# Editing an antibody Fv against a cupin domain protein

The target is a cupin type-2 domain-containing protein from Mycoplasmopsis bovigenitalium.

Target sequence: MKSNINIECNFIELLQTLNINNGEEYTHKIIDSGKNRVEIIYSKNASTNWLEENNIELAFLIKGEAKILDSNNKIYNLKQGDCLRINSNQRHKVLNTSTDAIWIAIHLEENND

Starting Fv, with the heavy chain (HC) and light chain (LC) each numbered sequentially: VH: EVQLVESGGGLVQPGGSLRLSCAASGFTSSDVYIHWVRQAPGKGLEWLGEIRLKSGRSDYADSVKGRFTISADTSKNTAYLQMNSLRAEDTAVYYCARDKGKKTKLHLEYWGQGTLVTVSS VL: DIQMTQSPSSLSASVGDRVTITCRASQDIVNMLAWYQQKPGKAPKLLIYSASSLQSGVPSRFSGSGSGTDFTLTISSLQPEDFATYYCQQGLGETNTFGQGTKVEIK

Predicted starting complex, target first:
């Protein structure tokens, strides 16, 4: 039986190789299995249009700062160490990130039983 | 190569209806926004609304809410603008434009050439 | 809706001039602002997104600055191909309002 243990990446070393344009982000996928995803996201003064997914997202802000807007015009000011839970089909957008923002985003299929 | 092509413009009487199409090609991602923007002769740009192709969810400018409906057929990468109760002030060139949605905000990099709608008796 | 007011409505300038166009939002829009160039009979062309990010293929003489409510587009040395109408657009919330435009003409 072959080993299924692997080093997926080194997040610090990967960051050192990235050249992210101002206002953009880079996504490194670790798991991409339909509705179940684990991603590392590097954001540089970034923003998004409205996002909405049919899954639960836990967005961990590992470094930096960010502002998130929801569909009720509420602003969530995130700082390093915060984890934002976004339930399925909740519209949100990233208004702004610091230049050094690092996220871990975990998307989980919602169980409606 | 990304391309957007509007179609369906023409002459219509006040109170009439018209459906515009925006056919998108040359990209593989289905998670984009298609925006509708119009420009009356000699006037500035007016944003009308947007639709996320992946979900079909749309948003509208207050000026057209209730009269215009945006829809999509994701199997054809096509967005539609249904315009009802048309008025003379709806006379304009109608553009569609693409926003990538997830990577950049308000990044209308790709535009169609526009289709003219004339509302006149 | 968020109103976007551009200044000036029009201006005359010579090749080589530094041109500054401003855009004011009726409320704080953070950096959710884009700038477009439009020539007669053509679709708009994106110049700047996220207030200050230069779109690929746009000459470096174009720059954007500002955040919150006050934003500026600068052309450091006007070229013959830069005579056009310029629009800002905000993207906060659910609507994406354009400014009324600024026409840049040959002096």
């Amino acid at each position: 039986m072959k080993s299924n243990i692997n080093i997926e990446c080194n997040f610090i070393e990967l960051l050192q190789t990235l050249n992210i344009n101002n206002g953009e982000e880079y996504t490194h996928k670790i798991i991409d299995s339909g509705k179940n995803r684990v991603e590392i996201i590097y954001s540089k003064n970034a923003s998004t249009n409205w996002l909405e997914e049919n899954n639960i997202e836990l967005a961990f802000l590992i470094k930096g700062e960010a502002k998130i807007l929801d569909s009720n015009n509420k602003i969530y000011n995130l700082k390093q160490g915060d984890c934002l839970r976004i339930n399925s089909n909740q519209r949100h957008k990233v208004l702004n990130t610091s230049t050094d923002a690092i996220w871990i985003a975990i998307h989980l299929e919602e169980n409606n039983d | 190569e990304v391309q957007l092509v509007e179609s369906g413009g023409g002459l219509v009487q006040p109170g009439g209806s018209l459906r515009l199409s925006c056919a998108a090609s040359g990209f593989t991602s289905s998670d984009v926004y298609i925006h509708w923007v119009r420009q009356a002769p000699g006037k500035g740009l007016e944003w009308l609304g947007e639709i996320r192709l992946k979900s079909g969810r749309s948003d509208y400018a207050d000026s057209v809410k209730g009269r215009f409906t945006i829809s999509a057929d994701t199997s054809k990468n096509t967005a539609y603008l249904q315009m009802n109760s048309l008025r003379a002030e709806d006379t304009a060139v109608y553009y569609c434009a693409r926003d990538k949605g997830k990577k950049t905000k308000l990044h209308l990099e790709y535009w169609g050439q526009g289709t003219l709608v004339t509302v006149s008796s | 809706d968020i109103q976007m007011t551009q200044s000036p409505s029009s201006l005359s300038a010579s090749v080589g001039d530094r041109v500054t166009i401003t855009c004011r939002a009726s409320q704080d829009i953070v950096n959710m602002l884009a700038w477009y160039q439009q020539k007669p009979g053509k679709a708009p062309k994106l110049l700047i997104y996220s207030a200050s990010s230069l779109q690929s293929g746009v000459p470096s003489r174009f720059s954007g600055s500002g955040s919150g409510t006050d934003f500026t587009l600068t052309i450091s040395s006007l070229q013959p191909e830069d005579f056009a109408t310029y629009y800002c657009q905000q993207g906060l919330g659910e609507t994406n309002t354009f400014g009324q435009g600024t026409k840049v003409e040959i002096k």

All structures and binding outcomes here are computational predictions, and none comes from an assay.

## Trial 1: HC D59K

By the model's reckoning, the HC D59K variant was a weaker binder than the starting design. The edit reversed a charge in CDR-H2, but neither version could be placed on the target with confidence, so there were no contacts to explain the drop. The starting sequence remained the working design.

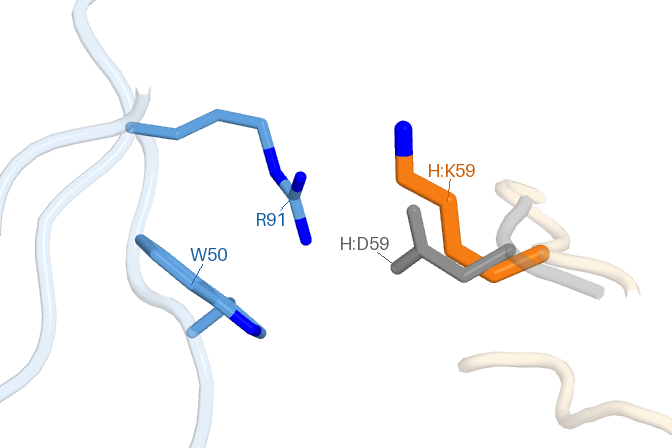
HC D59K near target W50 and R91, with the old side chain in gray, the new one in orange and target residues in blue. Dashes in these pictures mark polar contacts in a single prediction; the description keeps to bonds found in a majority of the models.

## Trial 2: LC L92F+E94L

Introducing LC L92F+E94L brought a predicted improvement in binding. The previously uncertain complex now had a defined arrangement. In CDR-L3, LC F92 lay against target strand residues L69 and L95, and its backbone hydrogen-bonded to target K93. LC L94 rested on target W50, in a loop.

An aromatic ring suits a pair of leucines, and leucine is a greasier partner for tryptophan than glutamate is. Burying these surfaces probably anchored the loop, though the credit could not be divided between the edits. Both entered the working design.

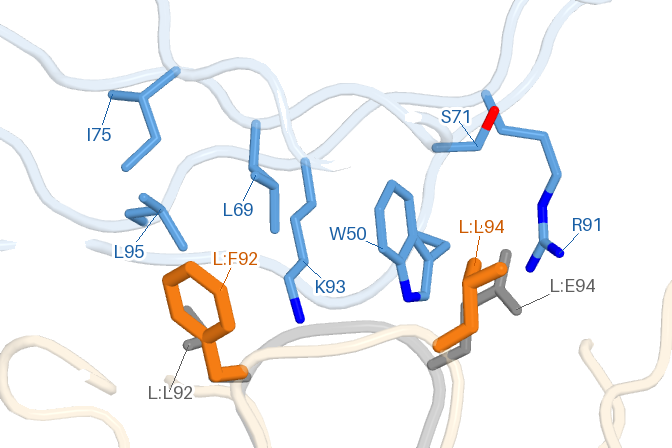
LC L92F+E94L with target W50, L69, I75, K93 and L95 among the surrounding residues.

## Trial 3: HC G101S + LC S53F

HC G101S + LC S53F appeared to have little effect on predicted binding. In CDR-H3, HC G101 had made a backbone-to-backbone hydrogen bond with target N49, whereas the serine found no lasting partner. In CDR-L2, LC S53 had only grazed target N22, and the phenylalanine leaned on both N22 and N45.

HC K103 also gained a salt bridge to target E25, and LC Y49 a hydrogen bond to the backbone of target N22. Gains and losses may have cancelled. Neither edit was kept.

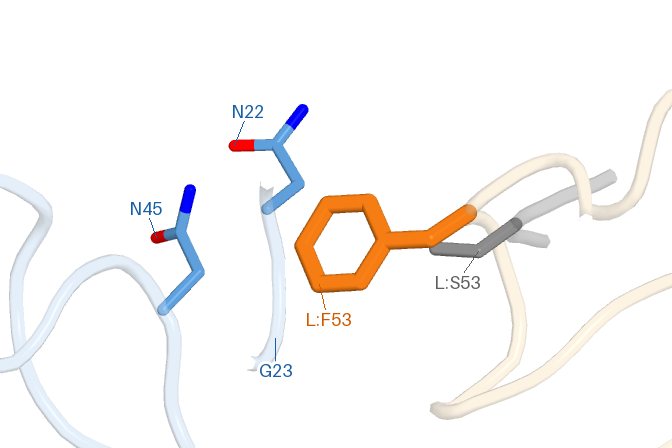
LC S53F beside target N22, G23 and N45.

## Trial 4: HC G101H + LC M32Y

With HC G101H + LC M32Y on the binder, predicted binding went down against the working design. The histidine gave up the backbone bond to target N49. In CDR-L1, LC M32 had touched target L95, while the larger tyrosine also reached S47 and K93 and hydrogen-bonded to the backbones of T48 and V94.

The binder shifted, picking up contacts with target E52 and S71, among others. However, HC Y33 came away from target N49 and W50, and HC E50 lost its hydrogen bond to target N49. The new contacts apparently did not make up for a looser hold on that loop. Either edit could have been responsible, and both were dropped.

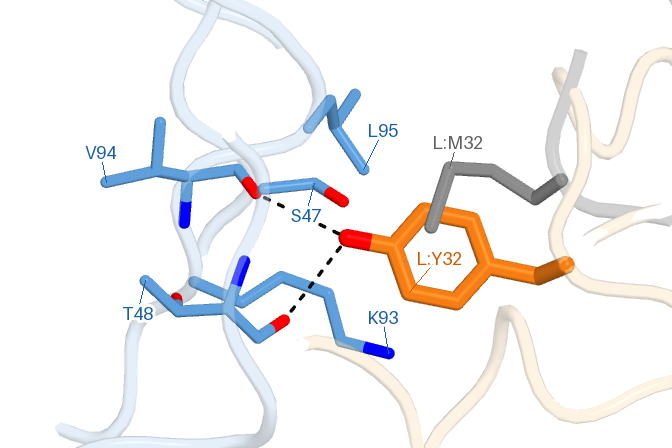
LC M32Y with target S47, T48, K93, V94 and L95.

## Trial 5: LC G93I

The LC G93I variant was predicted to bind the target much worse. LC G93 sat between the two hydrophobic CDR-L3 residues and hydrogen-bonded through its backbone to target W50. With isoleucine there, the model no longer settled on a binding mode.

Glycine needs little room and allows backbone angles that other residues resist, so a bulky, beta-branched replacement may have crowded or distorted the loop. The glycine stayed.

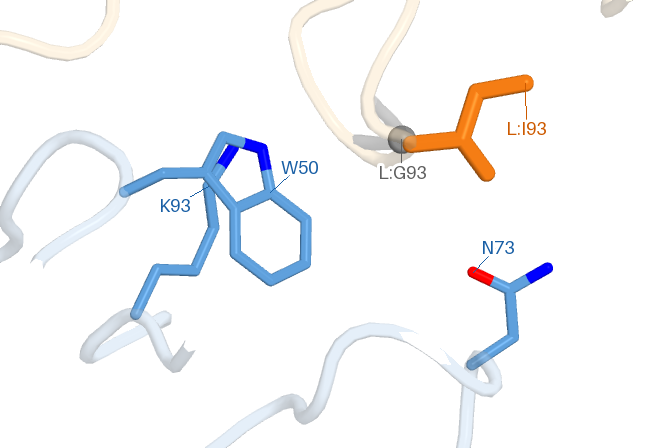
LC G93I near target W50, N73 and K93.

## Trial 6: LC F92D

According to the structural model, LC F92D sharply decreased binding. The phenylalanine had covered target L69 and L95, and with aspartate the complex had no reliable placement at all.

A short, charged side chain offers leucines little hydrophobic surface and is costly to pull out of water. This single edit suggested that the ring was a main anchor, and the working design retained it.

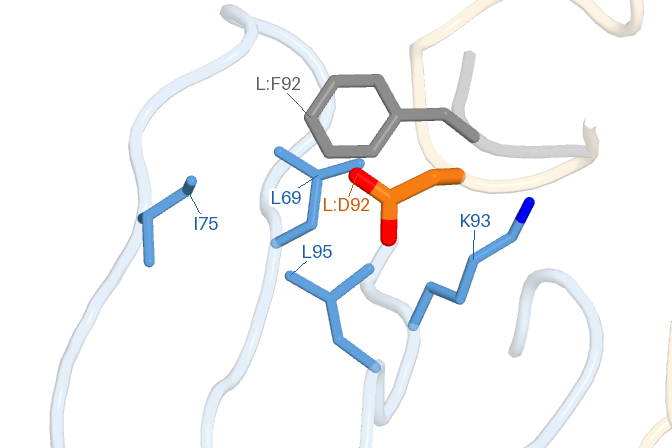
LC F92D with target L69, I75, K93 and L95.

## Trial 7: LC G93L

The model rated the LC G93L variant a weaker binder than the working design. Leucine preserved the backbone hydrogen bond to target W50, but the bond between HC E50 and target N49 disappeared.

The penalty was smaller than for isoleucine, perhaps because leucine branches farther from the backbone. Still, neither side chain matched glycine, and the edit was discarded.

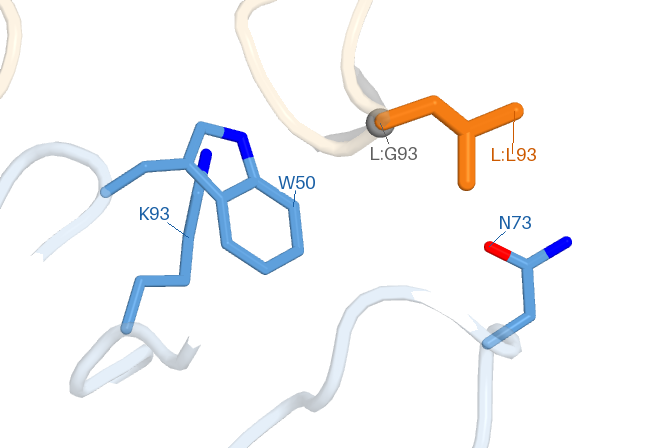
LC G93L near target W50, N73 and K93.

## Trial 8: LC F92W

Putting in LC F92W produced a decline in predicted binding. Tryptophan kept the contacts with target L69 and L95 and the backbone bond to K93, and it extended to target N73 and I75.

The contacts alone did not explain the loss. One possibility is that the larger ring touched more of the patch while fitting it less comfortably. Phenylalanine stayed.

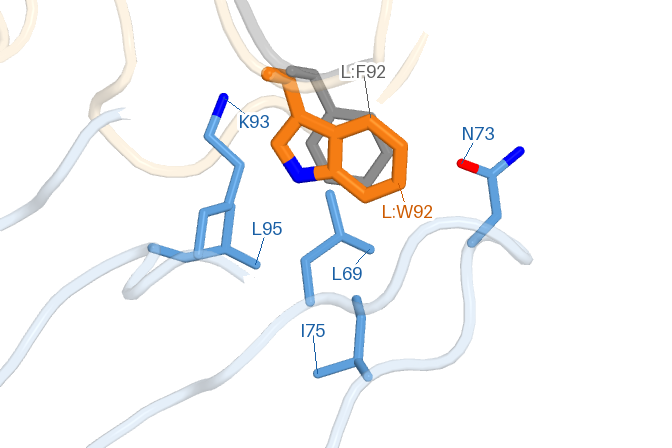
LC F92W with target L69, N73, I75, K93 and L95.

## Trial 9: HC G101T

HC G101T appeared to improve binding in the model. Threonine kept the backbone bond to target N49, which the serine and histidine variants had lacked. HC Y33 gained a hydrogen bond to target R91 while losing its packing against W50, and HC T104 met target T48.

Since the threonine added no contact of its own, it may have helped by favoring a useful CDR-H3 shape. It joined the working design.

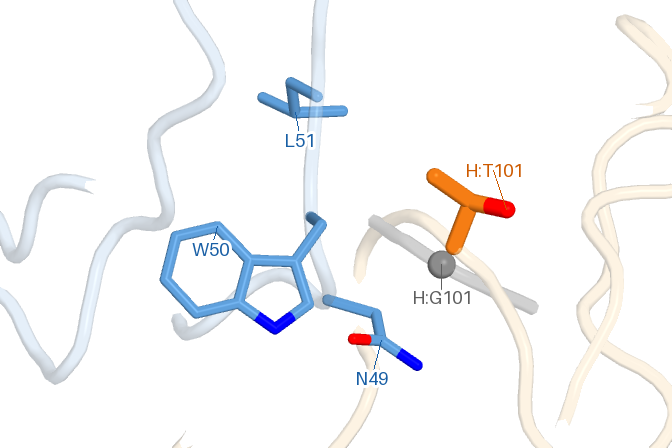
HC G101T beside target N49, W50 and L51.

## Trial 10: LC G93I

With LC G93I on the updated binder, predicted binding was far down against the working design. Where glycine had bonded to target W50, isoleucine again left the complex without a dependable arrangement. The CDR-H3 edit had evidently not relaxed the demands on CDR-L3, and glycine was retained.

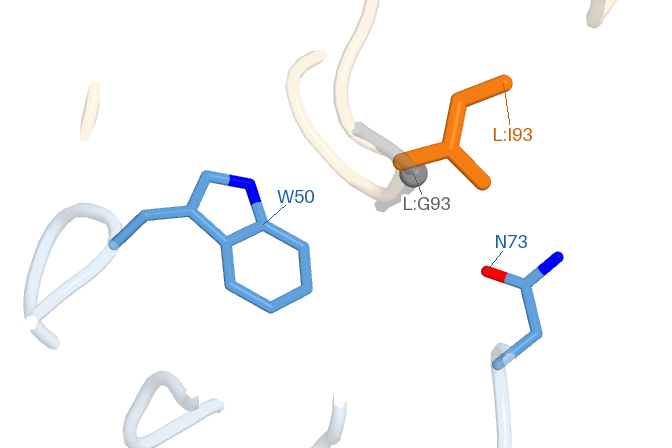
LC G93I near target W50 and N73.

## Trial 11: LC M32H

As for the LC M32H variant, it was expected to bind the target worse. Histidine touched target L95, as methionine had, and added a hydrogen bond to its backbone. Meanwhile, HC Y33 lost its bond to target R91, and HC K103 lost its packing and salt bridge with target E24.

A flexible methionine may fit beside L95 with less disturbance than a rigid ring, which would also be consistent with the tyrosine result. The edit was not kept.

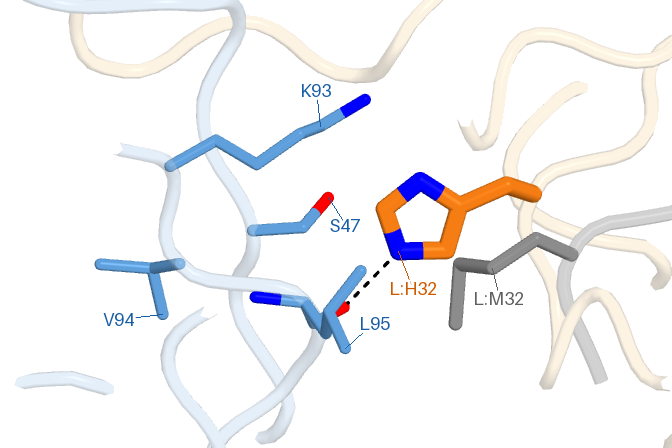
LC M32H with target S47, K93, V94 and L95.

## Trial 12: HC Y33F

The structural model indicated that HC Y33F decreased binding. This CDR-H1 tyrosine had lain against target N49 and hydrogen-bonded to R91 and the backbone of W50. Phenylalanine touched N49 and W50 but, lacking the hydroxyl, made neither bond.

CDR-H3 also rearranged. The backbone bond to target N49 passed from HC T101 to HC K102, and HC K103 switched its salt bridge from target E24 to E25. The hydroxyl seemed to matter against this polar loop, and tyrosine stayed.

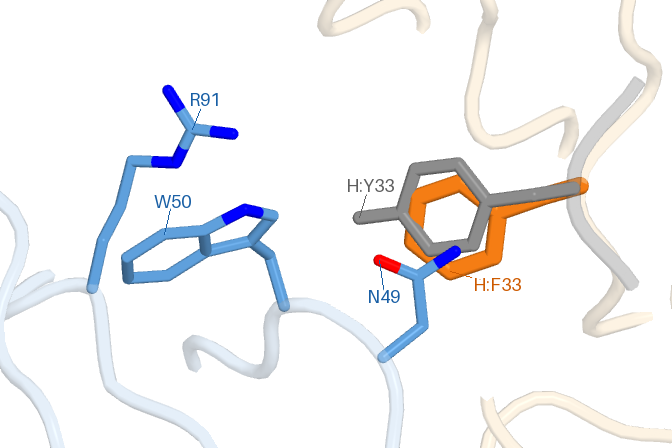
HC Y33F with target N49, W50 and R91.

## Trial 13: HC H107W + LC G91N

By the model's estimate, HC H107W + LC G91N made a stronger binder than the working design. Neither histidine nor tryptophan at HC 107, in CDR-H3, engaged the target consistently. LC N91, in CDR-L3, made the same backbone bond to target K93 as glycine had.

The differences lay elsewhere. HC L106 gained contact with target T48 and N49, and LC Y49 bonded to the backbone of target N22. HC D99 and T101 lost hydrogen bonds to target N49, and HC Y33 lost its bond to target R91. The benefit was probably indirect, through loop positioning, and could not be assigned to either edit. Both were carried forward.

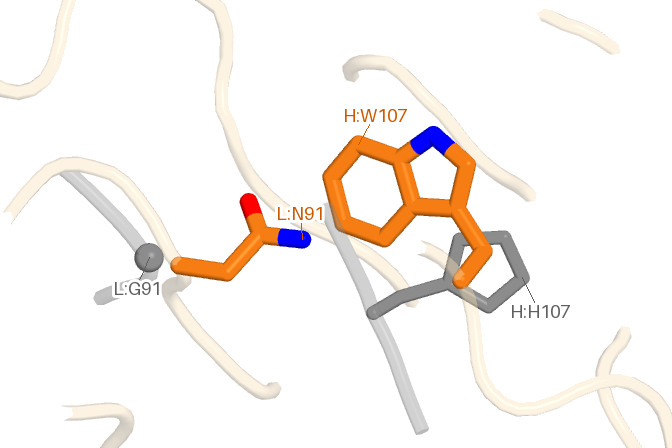
LC G91N and HC H107W, with no target residue close enough to be drawn.

## Trial 14: HC L106P

Introducing HC L106P gave an improvement in computed binding. Proline lay against target S47, T48 and N49, just as leucine had. Next door, HC K105 gained a backbone-to-backbone hydrogen bond with target S47. HC T104 also reached target E24, and LC M32 reached target S47.

Proline restricts the backbone and may have held CDR-H3 in a shape that matched the target loop. The edit was kept.

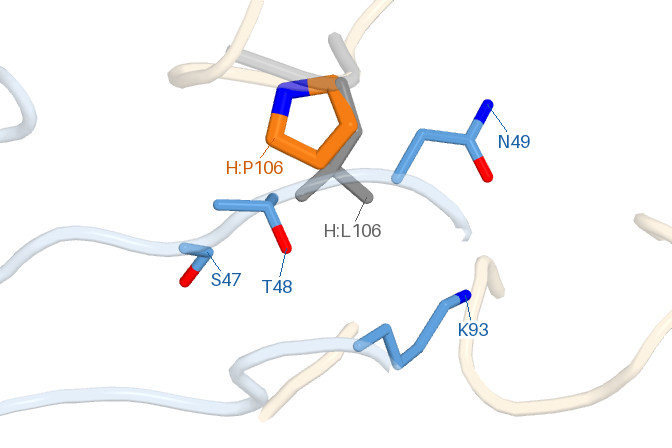
HC L106P with target S47, T48, N49 and K93.

## The final design

The best design carried HC G101T+L106P+H107W and LC G91N+L92F+E94L. It was predicted to bind far better than the start, with a confidently modelled interface.

Final sequence: VH: EVQLVESGGGLVQPGGSLRLSCAASGFTSSDVYIHWVRQAPGKGLEWLGEIRLKSGRSDYADSVKGRFTISADTSKNTAYLQMNSLRAEDTAVYYCARDKTKKTKPWLEYWGQGTLVTVSS VL: DIQMTQSPSSLSASVGDRVTITCRASQDIVNMLAWYQQKPGKAPKLLIYSASSLQSGVPSRFSGSGSGTDFTLTISSLQPEDFATYYCQQNFGLTNTFGQGTKVEIK

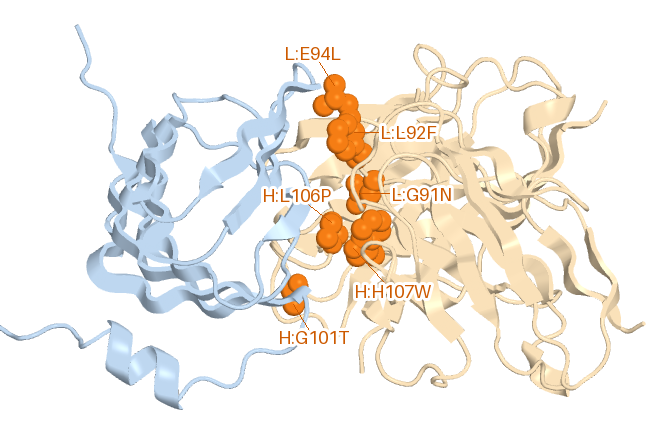
The final complex, with the target in pale blue, the binder in pale orange and side chains that differ from the start as orange spheres.

## What this target wants from a binder

The predictions favored a hydrophobic anchor in CDR-L3. LC 92 did best as phenylalanine, covering target L69, I75 and L95, with leucine at LC 94 against target W50 and glycine between them. Backbone hydrogen bonds from this loop to target K93 and W50 completed the grip, and a flexible methionine at LC 32 suited the neighboring surface.

Along the target loop from S47 to W50, the model favored hydrogen bonding and close fit: tyrosine at HC 33, glutamate at HC 50, and a CDR-H3 with threonine at 101 and proline at 106. Around the edges, HC R57 and D59 formed salt bridges with target E52 and R91 respectively, and LC Y49 and S53 hydrogen-bonded to target N22.

The predictions argued against bulk at LC 93, aspartate or an oversized ring at LC 92, rings at LC 32, removing the hydroxyl at HC 33, and lysine at HC 59, where it would presumably face target R91. Extra contacts alone did not ensure better predicted binding, and the later gains came from edits that seemed to position the loops.